A minibinder for a Chloroflexota virulence factor domain

The surface this binder covers, on a virulence factor domain-containing protein from Chloroflexota, is part helix and part sheet. The helical side offers a threonine, serines and an alanine around the start of a helix. Tyrosines and a methionine occupy the middle, and the strands carry a rim of charged side chains. The binder is a helical protein of 84 residues. All structures and all shifts in binding described here come from computation, and none has been checked by experiment.

Target sequence: MAKYRIMYWKHIPQSFTVEGDGRKVKKELSQKIQNKIDAYAMAIGATSTSDYAKEYKRGDWIERDGSPEEVADALLAELEVEFAKIEIPKRDKEAV

Starting binder: SKRKKIKKIAKFLEKVFIKSIGKKMSKKQIKIVKSKLNEVRKYVEKNKKDKELHRYLALTIASFNDGDQEEAIDAGLKFLKRYQ

This is the structural model for those sequences.
């Protein structure tokens, strides 16, 4: 039995921690996801470090069967698939 | 120079973070760290080409503000390793 907690930037997972068996496993989502978060931040004008920092949201701890390593691998794969297509706001259409 | 001052602050922060692994920081220590992080932030924000550097700094700030010291130190050490 392990538990995990996702760190989100707005609605997008950026990293997570898995705890179990007295161990911690930390994972960051791929550079592809990180690049999309950065593009999203630029699109909404959250470009200062302070404005960017305000959008972090910590999820609750969630229990999941498996070793910390098994849970981390499965969760990473699932989140990468789920968030592969992040919709970036388009300011230019709104401004017209 | 501001560059030399920020380098000294970064070294100070690194020492504090390493010594604080697994040890709860006092309210006084957190206040000092937040103040020093703010000085570093203002300096590094002048050049935002290294997105990963700024992401780790933002996470450090957010985590200290949420009272999550473990996450703040982890992100902070990643920021400092990349900055230096």
């Amino acid at each position: 039995m392990a538990k995990y907690r996702i760190m989100y930037w707005k609605h997008i997972p950026q990293s997570f921690t898995v705890e179990g068996d007295g161990r911690k496993v930390k994972k960051e989502l791929s550079q592809k996801i990180q690049n999309k978060i950065d593009a999203y931040a630029m699109a909404i004008g959250a470009t200062s470090t302070s404005d960017y920092a305000k959008e972090y949201k910590r999820g609750d701890w969630i229990e999941r069967d498996g070793s910390p390593e098994e849970v981390a691998d499965a969760l990473l794969a699932e989140l990468e698939v789920e968030f592969a297509k992040i919709e970036i706001p388009k300011r230019d259409k709104e401004a017209v | 120079s501001k560059r030399k001052k920020i380098k000294k602050i970064a070294k100070f922060l690194e020492k504090v973070f390493i010594k604080s692994i697994g040890k709860k920081m006092s309210k006084k220590q957190i206040k000092i760290v937040k103040s020093k992080l703010n000085e570093v932030r203002k300096y590094v924000e002048k050049n935002k080409k290294d997105k990963e550097l700024h992401r780790y700094l933002a996470l450090t700030i957010a985590s200290f503000n949420d009272g999550d010291q473990e996450e703040a130190i982890d992100a902070g050490l990643k920021f400092l390793k990349r900055y230096q």

The binder lays its third helix across the middle of the site, with its second helix beside target T49 and its fourth along the charged strands. Each candidate is made from, and compared with, the best design so far, which I call the reference.

The first candidate, R41E in the second helix, leaves predicted affinity about where it was. The arginine rests against target T49, and the glutamate keeps that contact while adding hydrogen bonds to the side chain and backbone of target S50. The new bonds bring no net benefit, perhaps because they only replace bonds to water, and the reference keeps R41.

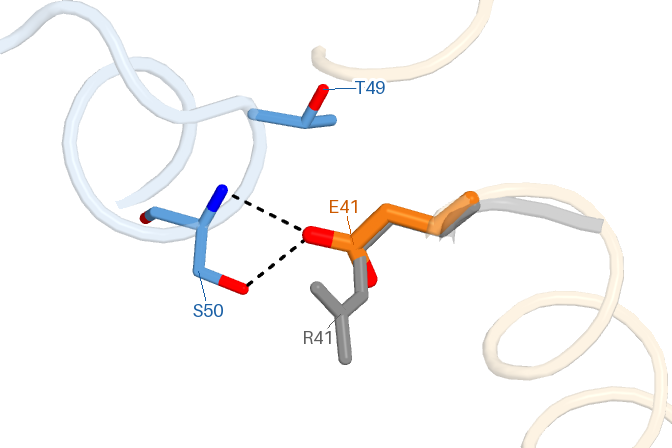
R41E beside target T49 and S50, with the old side chain in gray, the new one in orange and target residues in blue. Here and below, any dashes link polar atoms that lie close in one sampled model; the text follows the consensus of the predictions, so the two can differ.

With L57I, in the third helix, predicted affinity decreases sharply. The leucine lies against target T49, but the mutant cannot be placed reliably on the target, so there are no new contacts to inspect. Isoleucine branches next to the backbone and may fit this helical position poorly.

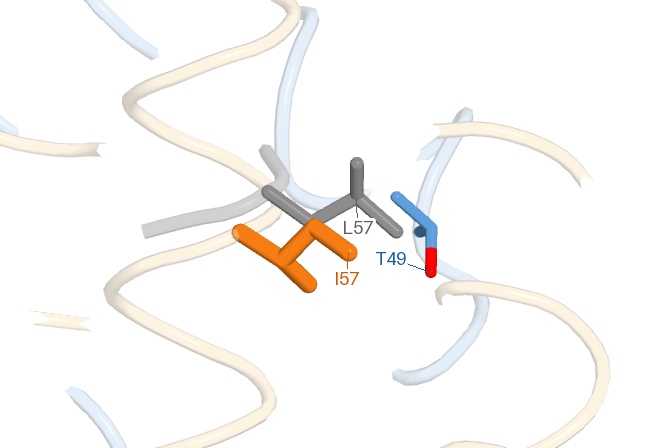
L57I with target T49.

E70W, in the fourth helix, is expected to have little effect on affinity. The glutamate forms a salt bridge with target K24 but also sits near the like charge of target E19. Tryptophan gives up both and lies along target K24 and K26. The exchange appears roughly even, and E70 stays.

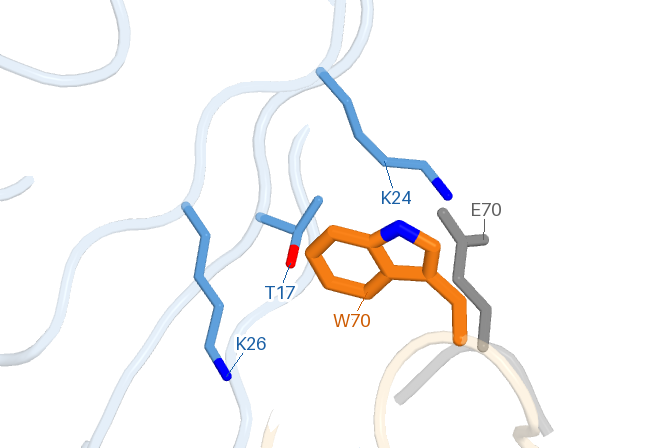
E70W with target T17, K24 and K26.

Back in the third helix, R55I is expected to reduce affinity greatly. The arginine reaches target Q14 and Q34, whereas the isoleucine candidate has no trustworthy bound structure. A short, branched hydrocarbon is probably a poor substitute for a long side chain among these polar neighbours.

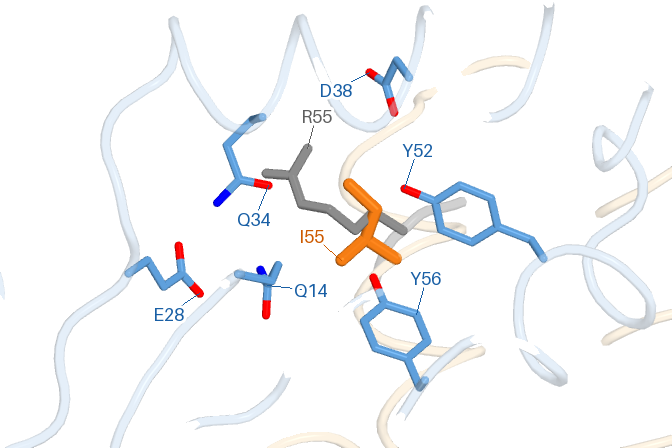
R55I with target Q14, E28, Q34, D38, Y52 and Y56.

L59V brings a large decrease in predicted affinity. The leucine sits on target M7 and Y56, a hydrophobic patch in the middle of the site. How the valine version would dock is uncertain, but a side chain one carbon shorter may well fail to reach that patch.

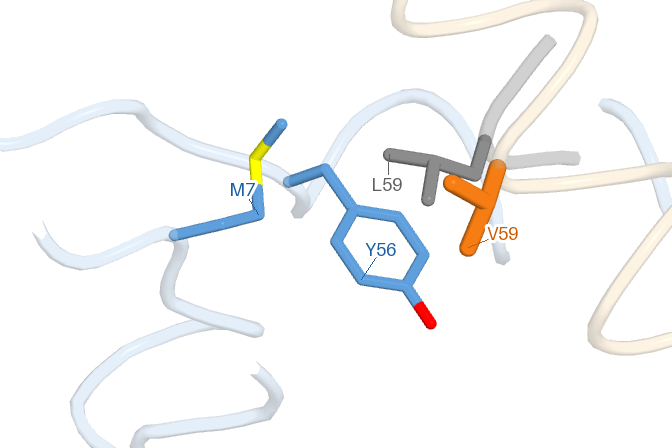
L59V with target M7 and Y56.

The next candidate carries K51N, early in the third helix, and predicted affinity increases strongly. The lysine only grazes target D38, while asparagine settles against both D38 and M42. Nearby, binder E45 trades a hydrogen bond to the side chain of target T49 for bonds to the side chain and backbone of S50, and also meets S48. Binder A62 and D74 lose their packing against target A53 and K26, respectively. My reading is that the compact amide lets this end of the binder seat better. This candidate becomes the reference.

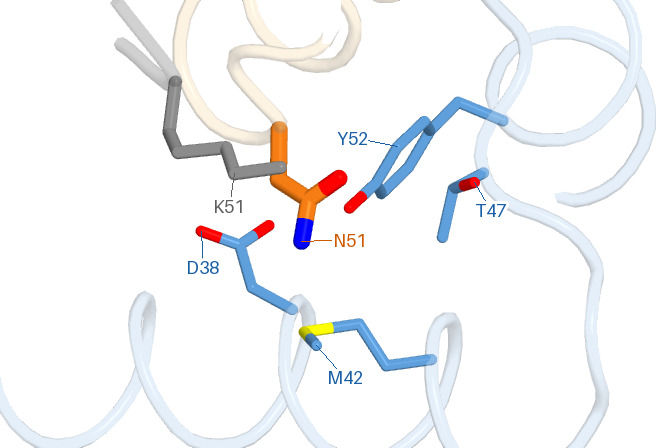
K51N with target D38, M42, T47 and Y52.

One residue along, E52D is expected to reduce affinity substantially. The glutamate hydrogen-bonds to target Q31, which the shorter aspartate hardly reaches. Binder E45 also loses a hydrogen bond to target S50, and binder H54 loses its contact with target S48 and its bond to the T49 backbone. A salt bridge gained between binder D74 and target K26 evidently does not compensate.

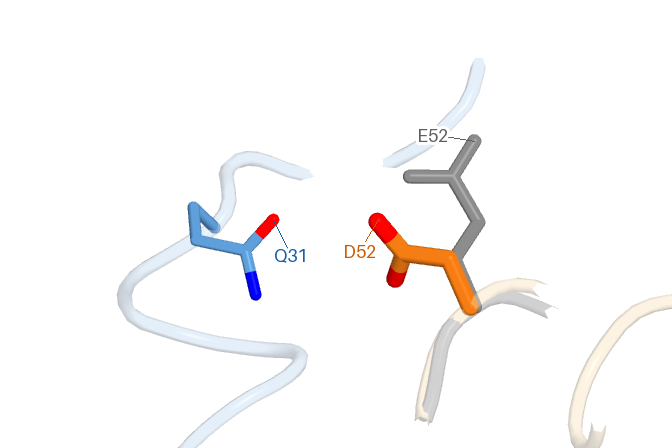
E52D with target Q31, the old binder laid onto the new pose.

Predicted affinity decreases steeply with V44M, in the second helix. The valine just brushes target T49, and methionine finds no lasting contact with the target. Around it, hydrogen bonds from binder E45 to target S50 and from binder H54 to the T49 backbone disappear, as does the packing of binder A58 on T49. The larger side chain may disturb the way the two binder helices sit around that threonine.

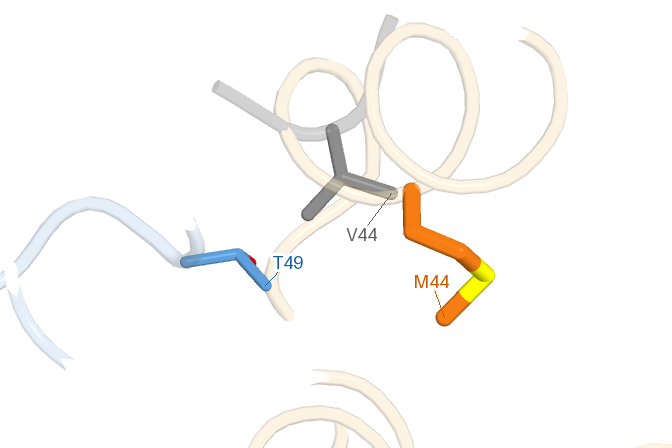
V44M with target T49.

A58G, in the middle of the third helix, is expected to enhance affinity. The alanine presses on target T49, Y52 and A53, while glycine only skims T49, A53 and Y56. In exchange, the backbone of binder R55 gains a hydrogen bond to target Y56, and binder A62 regains its contact with target A53. Glycine usually costs helix stability, but here removing the methyl group seems to allow a closer approach. The reference now carries K51N and A58G.

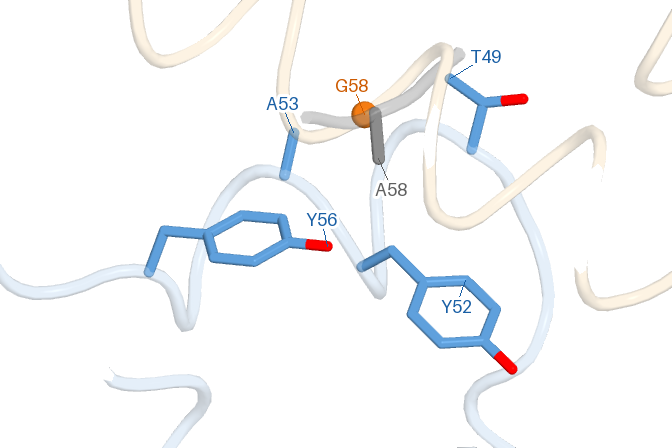
A58G with target T49, Y52, A53 and Y56.

With V44T, predicted affinity decreases. Threonine has nearly the shape of valine but loses its light touch on target T49, while binder R55 gains a contact with target I37. These small changes do not explain the result well. Taken with the methionine candidate, it suggests that the position needs a side chain both compact and nonpolar.

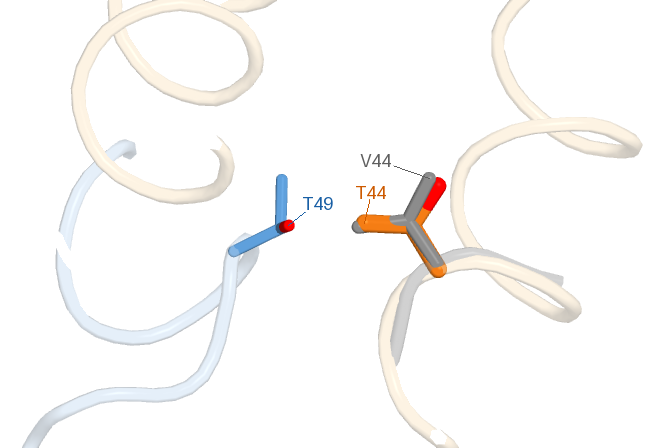
V44T with target T49.

D66S, at the far end of the third helix, leaves predicted affinity essentially unchanged. The aspartate's salt bridge to target R58 goes, and serine makes no stable contact in its place, though binder D74 gains a salt bridge to target K26. Either the original bridge is worth little or the new one offsets it. The mutation is not kept.

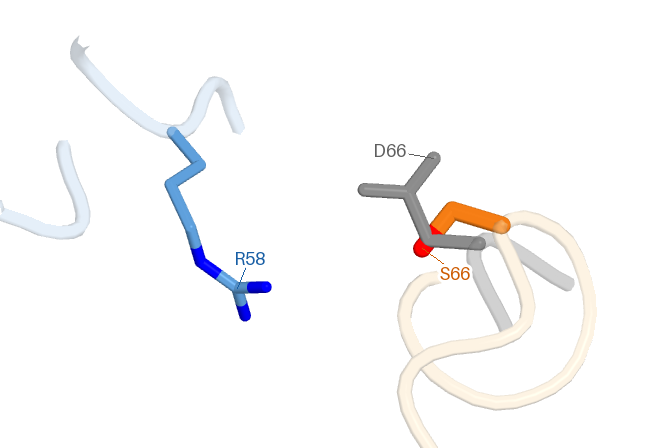
D66S with target R58.

For H54L, the decrease in predicted affinity is large. The histidine fits against target S48, T49 and Y52 and hydrogen-bonds to both the backbone and side chain of T49. Leucine retains only the Y52 contact, and binder E45 loses its contact with target S48 and a bond to S50. This part of the target appears to need the ring's polar atoms, which a hydrocarbon cannot supply.

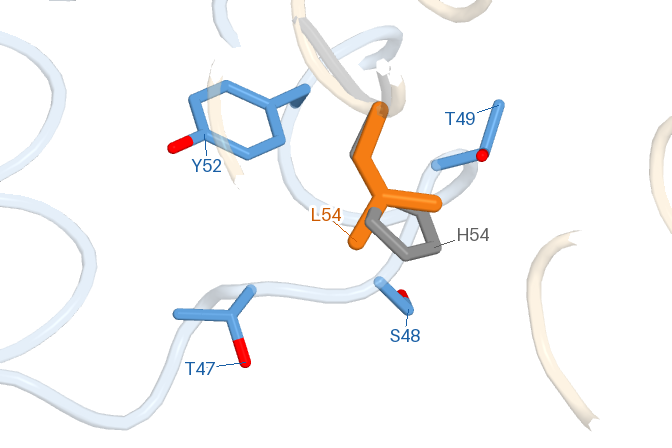
H54L with target T47, S48, T49 and Y52.

G58R is expected to reduce affinity severely. The glycine lies close to target T49, A53 and Y56, and with arginine there is no dependable bound arrangement. Crowding is the likely cause, since even alanine is less favorable than glycine here.

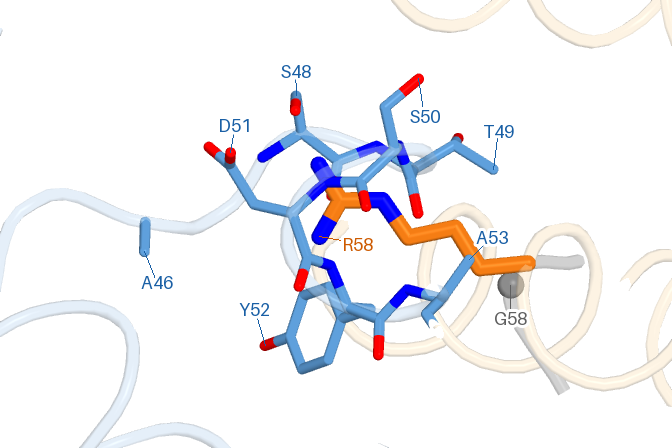
G58R laid onto the earlier design's pose, with target A46 and S48 through A53.

Predicted affinity increases with D66M. In place of the aspartate's salt bridge to target R58, methionine lies against target M7, Y56, K57 and R58. Binder N51 also picks up target T47, and binder R55 packs against target I37 and D38. Since removing the charge with serine makes no real difference, the benefit probably comes from extending nonpolar contact over the patch that binder L59 already uses. D66M joins the reference.

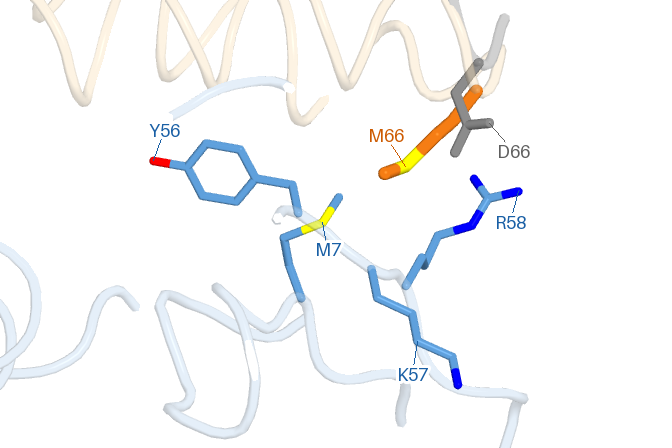
D66M with target M7, Y56, K57 and R58.

The next candidate puts L57I into this newer reference, and predicted affinity decreases markedly. Both leucine and isoleucine pack against target T49, so the contacts do not account for the loss. The same outcome in two backgrounds does suggest a real preference for leucine's shape or its greater helix propensity.

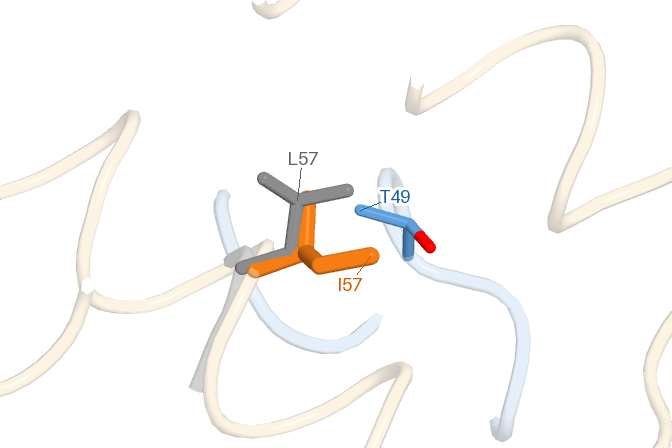
L57I in the newer reference, with target T49.

L59Q is expected to reduce affinity. In the reference the leucine touches target M7, Q14 and Y56. Glutamine keeps Y56 and hydrogen-bonds to Q14, but lets go of M7. Binder R55 loses its packing on target Q34 and its backbone bond to target Y56, and binder Y56 loses its bond to target E28, although binder E52 gains one to target Q31. As with valine, incomplete coverage of the hydrophobic patch is a plausible cause, and L59 stays.

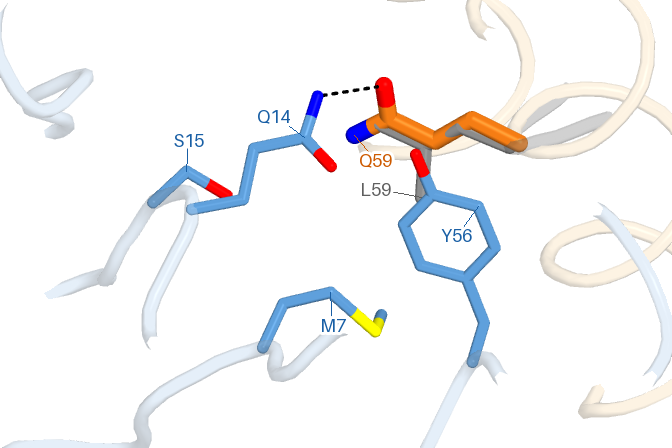
L59Q with target M7, Q14, S15 and Y56.

The best design of the series therefore carries K51N, A58G and D66M. Its predicted affinity is far higher than that of the starting binder, and its interface is modelled with confidence.

Final binder: SKRKKIKKIAKFLEKVFIKSIGKKMSKKQIKIVKSKLNEVRKYVEKNKKDNELHRYLGLTIASFNMGDQEEAIDAGLKFLKRYQ

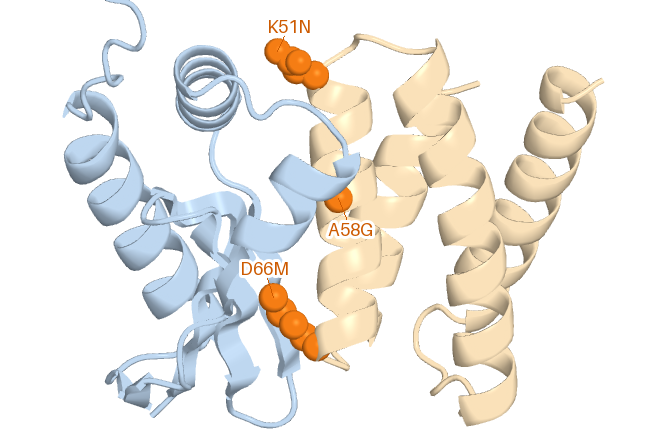
The whole final complex, with the target in pale blue, the binder in pale orange and the side chains that differ from the start as orange spheres.

The predictions favor a binder whose third helix carries most of the interface. At the target's helical side they favor polar groups that fit closely: an asparagine at binder position 51 against target D38, M42 and T47, a glutamate at 52 with the reach for target Q31, and a histidine at 54 that joins binder E45 in hydrogen bonding around target T49 and S50. Binder 55 is best as arginine, which in the final model bonds to target Q34 and pairs with D38. In the middle, the preference is for leucine at binder 57, glycine at 58 where the surfaces come close, and leucine at 59 with methionine at 66 to cover target M7 and Y56. A compact, nonpolar valine suits binder 44.

Along the rim, binder D68, E70, E71 and K78 meet opposite charges on the target, though only E70 has been varied, and it tolerates tryptophan much as R41 tolerates glutamate. The changes the predictions disfavor are beta-branched residues at binder 55, 57 or 59, bulk at 44 or 58, a shorter acid at 52, polar side chains at 44 or 59, and the loss of hydrogen bonding at 54.